# Fitting an antibody to a DUF1905 protein

A tryptophan sits at the end of a glycine-rich loop in our target, a DUF1905 domain-containing protein from Cryobacterium. The site around it offers aromatic rings, exposed backbone and a cluster of positive charges.

Target sequence: MGPTFTFTAALWEYSGTGAWFFVSVPADQAEDIRTLTDGRRGGFGSVKVAAALNRSRWSTSLFPSSEEGTFVLPVKKAIRQAEGVGAGDPVTIVLELLL

Starting antibody Fv: VH: EVQLVESGGGLVQPGGSLRLSCAASGFTFSDYEMNWVRQAPGKGLEWVGEIRSKSSSYTTHYAESVKGRFTISRDDSKNSLYLQMNSLKTEDTAVYYCARAYNDDDDDSFGLGALDPWGQGTTVTVSS VL: DIVMTQTPLSLSVTPGQPASISCKSSQSPKDKHNIILVNWVLQKPGQSPQRLIYEDAPGDSGVPDRFSGSGSGTDFTLKISRVEAEDVGVYYCMQSVEYTTFGQGTKLEIK

The predicted pose of the binder on its target:
Amino acid sequence: MGPTFTFTAALWEYSGTGAWFFVSVPADQAEDIRTLTDGRRGGFGSVKVAAALNRSRWSTSLFPSSEEGTFVLPVKKAIRQAEGVGAGDPVTIVLELLL
Amino acid sequence: EVQLVESGGGLVQPGGSLRLSCAASGFTFSDYEMNWVRQAPGKGLEWVGEIRSKSSSYTTHYAESVKGRFTISRDDSKNSLYLQMNSLKTEDTAVYYCARAYNDDDDDSFGLGALDPWGQGTTVTVSS
Amino acid sequence: DIVMTQTPLSLSVTPGQPASISCKSSQSPKDKHNIILVNWVLQKPGQSPQRLIYEDAPGDSGVPDRFSGSGSGTDFTLKISRVEAEDVGVYYCMQSVEYTTFGQGTKLEIK
């Protein structure tokens, strides 16, 4: 079982192509993730994770943000629909790093 | 199999009009943003514009070079994307591709910002 | 608009040798929440452009492991650890956070 992180953040809508929605990992946890994944990140700096939101669980990747030192987590449409969440809503996320 | 097939290209004089089509199959077309990208002979890729999905109210955006002259539309009941080109210029001579934007329903890879697939292209020649 | 600038514009590489292509954005996104993620597009001679699949795809995907992308902020790199004959073509970086823009392309040839 890989390192696990829990945080609450507001869901936000990506303004670019693809109708994506994200949450941002808090800066302190993002720094821990960078340290734990040094030399083990995928292409484009991504980190594979298992994510949980309420009853929903899925696999995805964290992507490094152009904001200083953080990661963003995509929250796909099926999850948003199952959990009844949208842009602006606070969500509590559990991540497990898949190293 | 996910496929995109462009059609409607041809020879047209400056100032003329032309309508391109892109037929989509193998996916739920109404869920996806669609794009037009062009490539002038011997040149690189140039984005022409996009039309967002039904859930994003079909909003459109255009490159500055075509704004006001080109109109992107779609008909989800026909799985079809269109590009209406008016007031054509010789600089519009290119191969025109339609391309699908990845979205957050794709389960087997995260493709943020990617265009996949691309069609085979249709050629537009604007010449006197 | 975000301008994507590639270097070099042309590469000539001996088979089996590495290659590296740089892509830089002219600015960060206007909206601070937005991120630039670069996608790489390959256009082989006589073909339509195609998405280049990154290295960390699932192992059963058939994706060549010699391609890898890296970078963040405004500076991005595509690396090919060992160039093969089928890698010839034009490589484009693209951003799609503020509309979509492509780099100028990098033509890869075999020496």
């Amino acid at each position: 079982m890989g390192p696990t992180f829990t945080f609450t953040a507001a869901l936000w809508e990506y303004s670019g192509t693809g109708a994506w929605f994200f949450v941002s990992v808090p800066a302190d946890q993002a720094e821990d993730i960078r340290t734990l994944t040094d030399g083990r990140r995928g292409g484009f700096g991504s980190v594979k994770v298992a994510a949980a939101l309420n009853r929903s669980r899925w696999s995805t990747s964290l992507f490094p943000s152009s904001e200083e030192g953080t990661f963003v987590l995509p929250v796909k449409k099926a999850i948003r629909q199952a959990e009844g969440v949208g842009a602006g809503d606070p969500v509590t996320i559990v991540l497990e790093l898949l190293l | 199999e996910v496929q995109l097939v462009e059609s409607g290209g041809g020879l047209v004089q400056p100032g003329g009009s032309l309508r391109l089509s892109c037929a989509a199959s193998g996916f739920t077309f109404s869920d996806y943003e669609m794009n037009w990208v062009r490539q002038a002979p011997g040149k690189g890729l140039e984005w022409v514009g996009e039309i967002r999905s039904k859930s994003s109210s079909y909003t459109t955006h255009y490159a500055e070079s075509v704004k006001g002259r080109f109109t992107i539309s779609r008909d989800d009941s026909k799985n079809s994307l269109y590009l209406q080109m008016n007031s054509l210029k010789t600089e519009d001579t290119a191969v025109y591709y339609c391309a699908r934007a990845y979205n957050d329903d794709d389960d087997d890879s995260f493709g943020l910002g990617a265009l996949d697939p691309w069609g085979q292209g249709t050629t537009v020649t604007v010449s006197s | 608009d975000i301008v994507m600038t590639q270097t070099p514009l042309s590469l000539s590489v001996t088979p089996g040798q590495p290659a590296s292509i740089s892509c830089k954005s002219s600015q960060s996104p206007k909206d601070k929440h937005n991120i630039i993620l670069v996608n790489w597009v390959l256009q082989k001679p006589g073909q339509s452009p195609q998405r280049l699949i990154y290295e960390d795809a699932p192992g059963d995907s058939g994706v060549p492991d010699r391609f890898s992308g890296s970078g963040s902020g405004t500076d991005f790199t595509l690396k090919i650890s060992r160039v093969e004959a089928e890698d010839v073509g034009v490589y484009y970086c693209m951003q799609s956070v503020e509309y979509t823009t492509f780099g100028q392309g990098t033509k890869l040839e075999i020496k």

That tryptophan is W20. Target residues have no prefix, while H: and L: mark the antibody's heavy and light chains, each numbered sequentially rather than by an antibody scheme.

In this ranked series, each variant is built on and compared with the template, the best design so far. All structures and outcomes come from computed models, with nothing measured.

## The W20 loop and its neighbours

H:N35M + H:D104Y + H:G113H is flagged for a large predicted loss of affinity. In the template, H:D104 lies against W20, K76 and K77 and forms a salt bridge with R80, while H:N35 and H:G113 graze T17. The variant cannot be placed reliably on the target. Crowding is plausible, but no single change can be blamed.

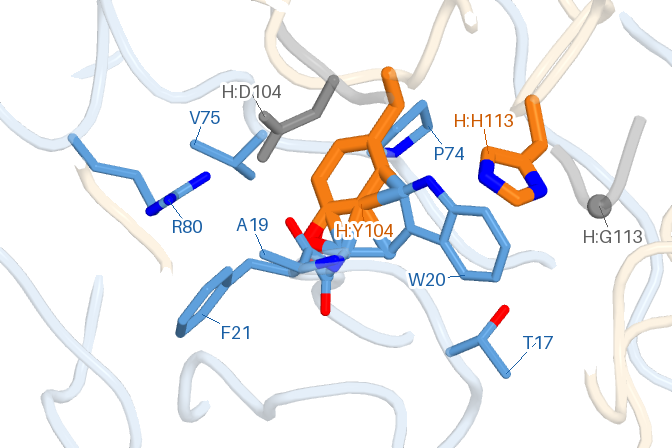
H:D104Y and H:G113H near T17, W20 and R80, with old side chains gray, new ones orange and target residues blue. Dashes in these pictures mark polar contacts in a single prediction; a bond that most other predictions lack is treated as absent in the text.

The predicted affinity of H:S56R + H:D106E comes out ahead of the template's. H:S56 only brushes A19, whereas arginine forms a salt bridge with E13 and hydrogen bonds to the backbone of Y14, G16 and G18. H:E106 gains just a glancing contact with K76, so the arginine is the likelier contributor. Both changes carry forward.

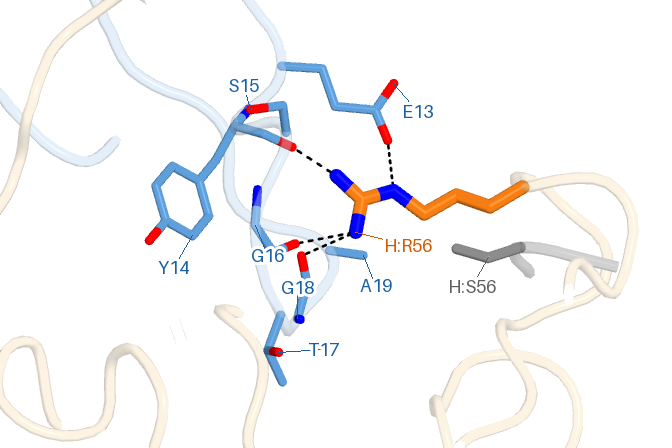
H:S56R beside the target stretch from E13 to A19.

For H:D105E + H:F110I + L:I35Y, modelled binding is weaker than the template's. H:E105 adds a salt bridge to K77, and L:Y35 trades Y14 and F22 for F63 and S65. Where H:F110 rests against S46 and F63, however, isoleucine hardly reaches F63. Losing the ring may outweigh the new charge pair.

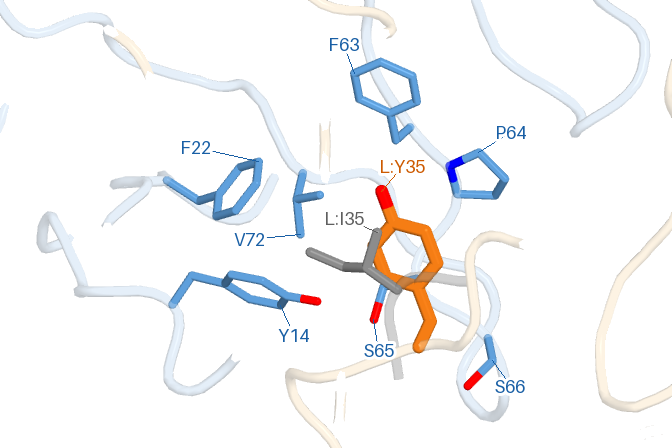
L:I35Y among Y14, F22, F63, S65 and V72.

L:S96Y is flagged for a predicted drop in affinity. The serine sits against T17 and hydrogen-bonds to it through its own backbone. Tyrosine loses those bonds and only skims Y14, G16 and T17, suggesting that a small side chain lets the two backbones meet.

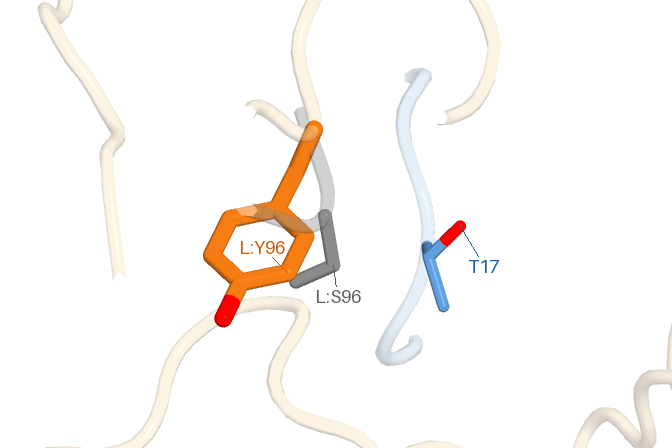
L:S96Y next to T17.

## The basic patch and the aromatic face

In predicted affinity, H:D104L + H:G113T falls far behind the template, and no dependable binding arrangement emerges. Leucine cannot reproduce the aspartate's salt bridge to R80, and threonine adds bulk where H:G113 approaches T17 and W20. Either could be responsible.

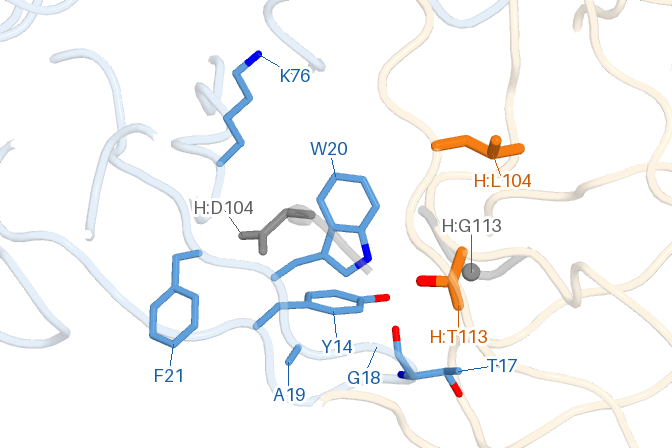
H:D104L and H:G113T laid onto the template's pose, near T17, W20 and K76.

With H:A101V + H:D105L + L:A57L, binding is predicted to be stronger. The changed residues explain little: H:L105 leans on K77 as the aspartate does, H:V101 grazes G18 as well as T17, and L:L57 stays at the edge of K48. Nearby, H:E33 gains a hydrogen bond to T17 and H:R52 to the G16 backbone, though other backbone bonds disappear. All three changes join the template.

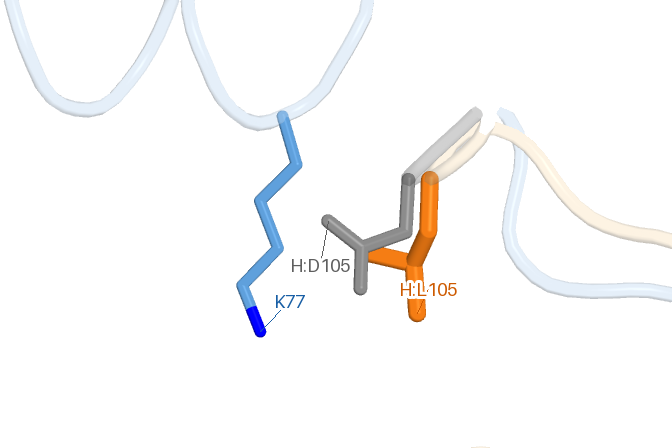
H:D105L alongside K77.

The prediction flags H:F110L for a loss of affinity. Phenylalanine nestles among W20, F22, F63 and P74, while leucine keeps only F63. Being hydrophobic appears insufficient here, probably because a broad, flat ring is needed to span this surface.

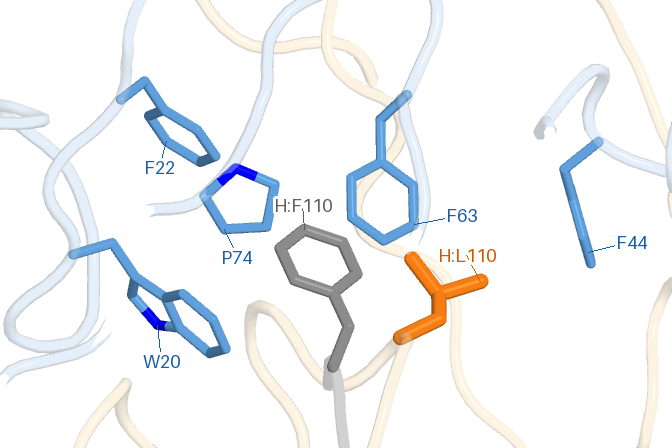
H:F110L facing W20, F22, F63 and P74.

The computed affinity of H:D104Y + H:F110D trails the template's by a wide margin, and the model finds no trustworthy placement. One change removes the charge that pairs with R80, while the other puts a charge where a ring meets the target's aromatics. Both look costly, though their effects cannot be separated here.

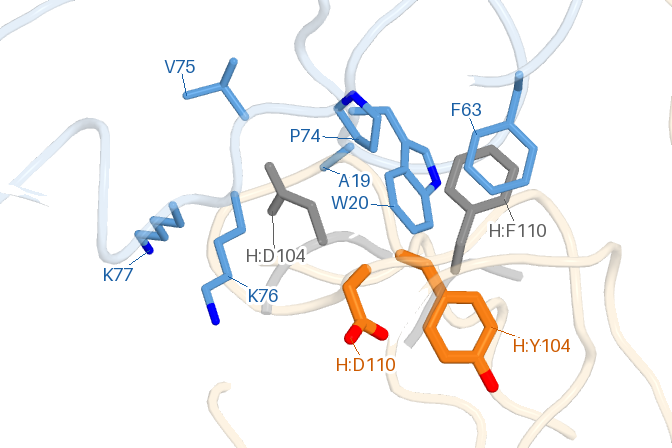
H:F110D and H:D104Y laid onto the template's pose, near W20, F63, P74 and K76.

For H:D104E, expected binding is weaker than the template's. Glutamate keeps the R80 salt bridge and the W20 contact but shifts from K76 toward A19 and K77. Meanwhile H:D31 loses its salt bridge to K77, and H:F110 leaves W20 and F22. One extra methylene seems enough to unsettle the neighbours.

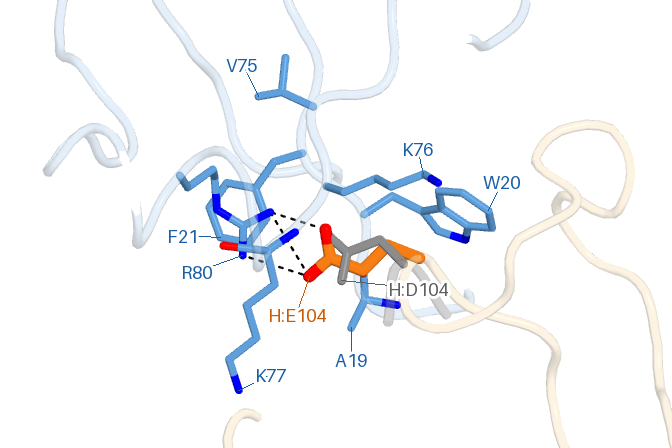
H:D104E among A19, W20, K76, K77 and R80.

## The E13 edge and the S65 turn

H:R56Y + L:N34S draws a flag for lower predicted affinity. Tyrosine still hydrogen-bonds to E13, but it gives up arginine's salt bridge and its bonds to the backbone of Y14, S15 and G16. L:S34 exchanges contact with S66 for a hydrogen bond to the S65 backbone. The missing arginine is the more obvious suspect.

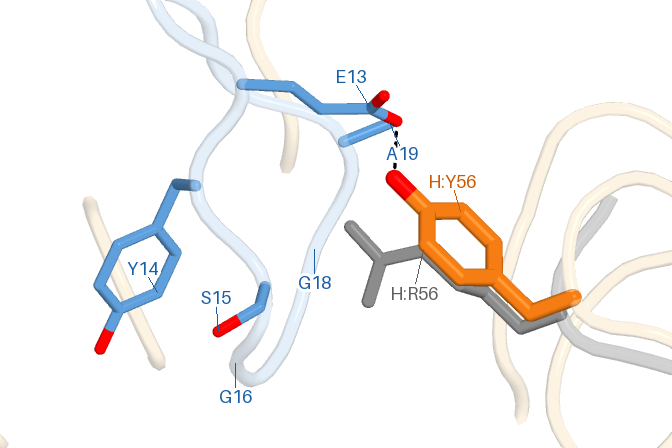
H:R56Y beside E13, Y14, S15 and G16.

Set against the template, H:F110Y + L:N34S + L:E55Q comes out behind in predicted affinity. L:S34 adds hydrogen bonds to S65 and E67, and L:Q55 picks up F44. Yet H:Y110 retains only a faint touch on W20 from phenylalanine's whole cluster. Its hydroxyl may be hard to accommodate on that nonpolar surface.

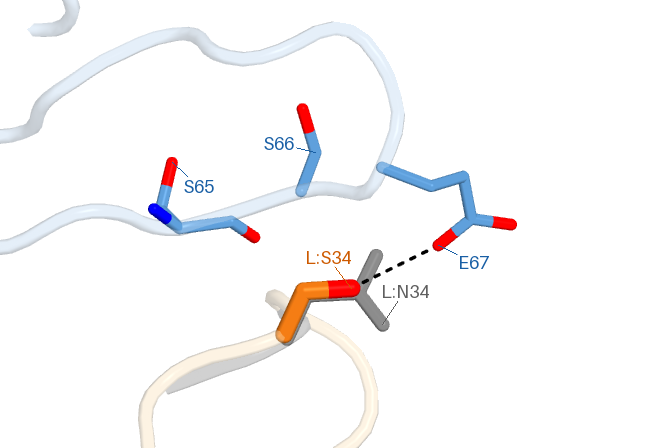
L:N34S beside S65, S66 and E67.

Binding of H:D107N + L:I35W is modelled as weaker. Isoleucine touches F22 and S65, while tryptophan spreads over Y14, F22, F63 and V72 and bonds to the P64 backbone. However, H:F110 loses P74, and H:N107 drops the aspartate's marginal contact with K76. The bigger ring may displace its neighbours, or the lost charge may matter.

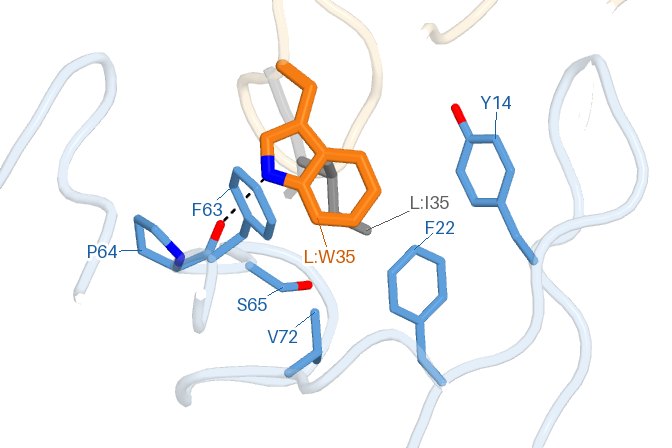
L:I35W among Y14, F22, F63, P64 and V72.

## CDR-H3 and the light-chain loops

H:D104A + H:F110G is flagged for a computed loss of affinity. Alanine still touches W20 and K76 but cannot pair with R80, and glycine all but abandons the aromatic face. The complex still forms in the model, hinting that empty space is tolerated better than misplaced bulk or charge.

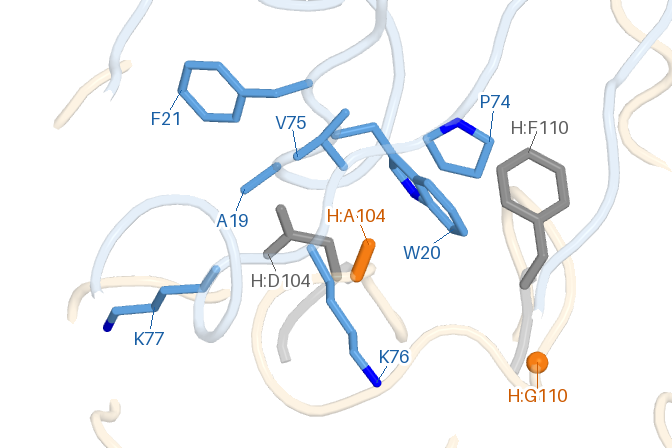
H:D104A and H:F110G near W20, P74, K76 and K77.

The predicted affinity of L:N34G comes out ahead of the template's. Asparagine presses against S65 and S66, whereas glycine merely skirts P64 through E67. Its neighbour L:H33 gains a backbone-to-backbone hydrogen bond with E67, so glycine's small size or flexibility may help the loop settle. The change is kept.

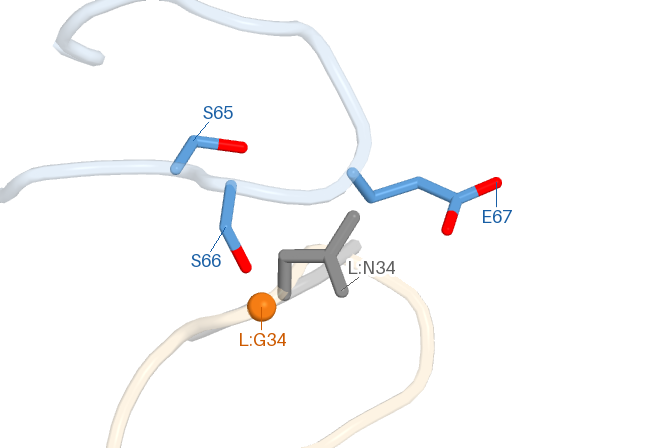
L:N34G next to S65, S66 and E67.

With H:D104Y alone, modelled binding is far weaker than the template's. In this comparison the aspartate lies against K76 and K77, while tyrosine contacts W20, P74, V75 and K76 and hydrogen-bonds to T60. Across the interface, L:H33 loses its E67 bond and L:E55 leaves G43 and F44. A bulky, neutral residue at the basic patch may shift the whole antibody.

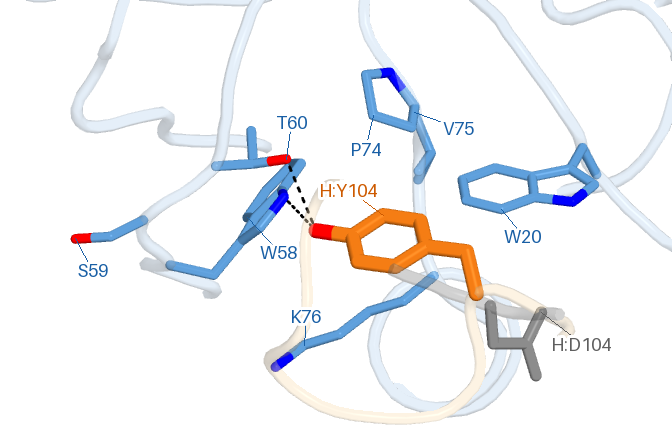
H:D104Y among W20, T60, P74, V75 and K76.

H:Y102P + H:N103D + L:L37I is flagged for a steep predicted fall in affinity. Proline loses most of the tyrosine's contact with W20, H:D103 keeps A19 but not G18, and L:I37 withdraws from T17. Each change loosens the hold on the same target loop, and proline may also distort CDR-H3.

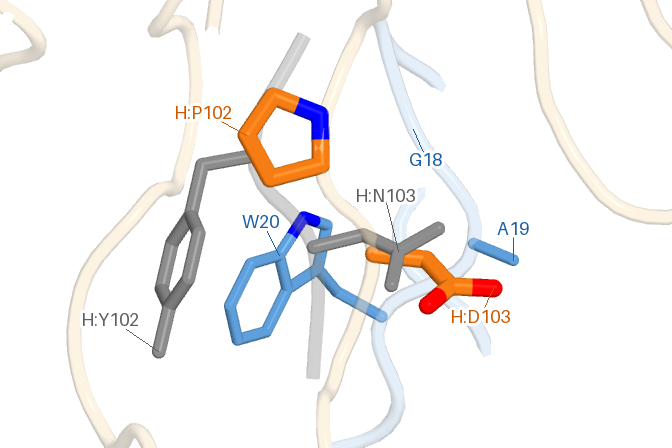
H:N103D and H:Y102P beside G18, A19 and W20.

In computed affinity, H:E106T + L:H33Y + L:P58L lands behind the template. L:Y33 keeps W12 and Y14 and adds a hydrogen bond to S15, but loses the histidine's backbone pairing with S66 and E67. L:L58 reaches T60, while nearby L:E55 loses bonds to G43 and F44. Neither residue at H:106 holds a steady contact, which points toward the light-chain changes.

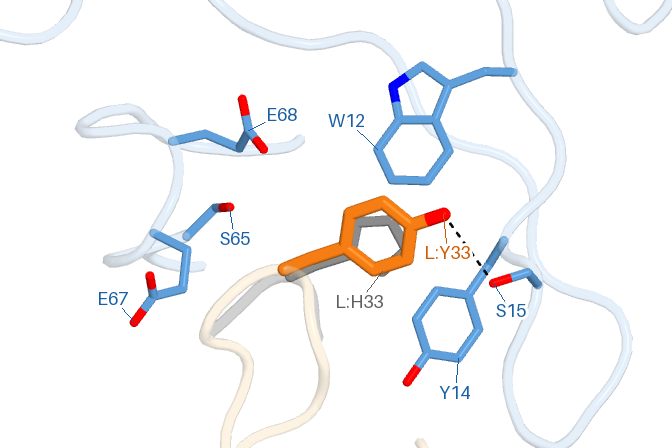
L:H33Y among W12, Y14, S15, S65 and E67.

For L:V38L + L:L57S, predicted binding is stronger than the template's. Valine scarcely reaches F44, and the longer leucine settles against its ring. L:S57 gives up contacts with S46 and K48, and H:D107 loses a salt bridge to K76. A closer fit around F44 is a plausible explanation, though neither change is tested alone. Both are kept.

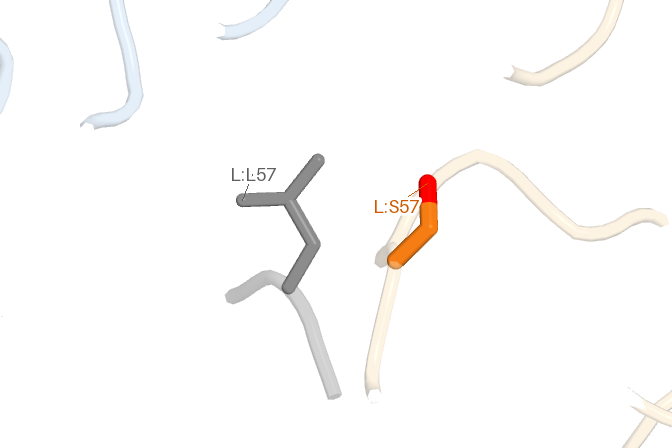
L:L57S, with the old binder laid onto the new pose and no target residue close enough to draw.

## The whole interface

The best design overall carries H:S56R + H:A101V + H:D105L + H:D106E + L:N34G + L:V38L + L:A57S relative to the start. Its predicted binding is far better than the starting antibody's, and its interface is modelled with confidence.

Final sequences: VH: EVQLVESGGGLVQPGGSLRLSCAASGFTFSDYEMNWVRQAPGKGLEWVGEIRSKSRSYTTHYAESVKGRFTISRDDSKNSLYLQMNSLKTEDTAVYYCARVYNDLEDDSFGLGALDPWGQGTTVTVSS VL: DIVMTQTPLSLSVTPGQPASISCKSSQSPKDKHGIILLNWVLQKPGQSPQRLIYEDSPGDSGVPDRFSGSGSGTDFTLKISRVEAEDVGVYYCMQSVEYTTFGQGTKLEIK

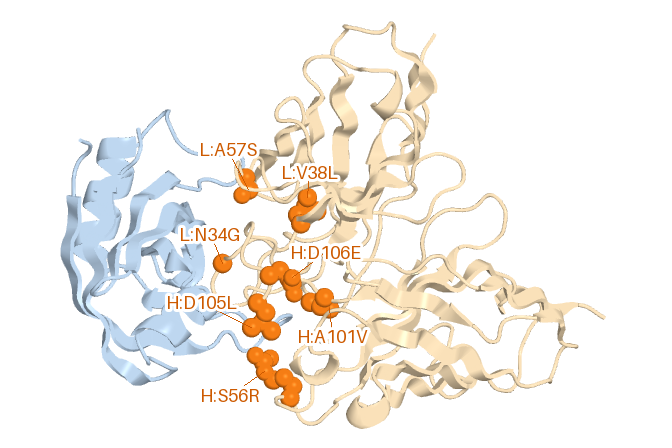
The final complex, with the target pale blue, the binder pale orange and side chains that differ from the start as orange spheres.

## What this target wants

In CDR-H3, the predictions favor aspartate at H:104, beside W20 and paired with R80, and phenylalanine at H:110, spanning W20, F22, F63 and P74. Even the conservative swaps to glutamate and leucine, respectively, lower predicted affinity.

Along the stretch from E13 to W20, they favor hydrogen-bond partners for exposed backbone. Arginine at H:56 serves that role while also pairing with E13, supported by H:E33 and H:R52. A small serine at L:96 fares better than tyrosine.

On the light chain, the models prefer glycine at L:34, with L:H33 pairing backbone to backbone with S66 and E67. The best design also surrounds F44 with hydrophobic side chains, including L:I36, L:L38 and L:Y54.

The predictions argue against added bulk at H:104 or L:96 and against giving up the plain ring at H:110. Larger residues at H:113, aromatics at L:35 and proline at H:102 also deserve caution, although they appear only alongside other changes.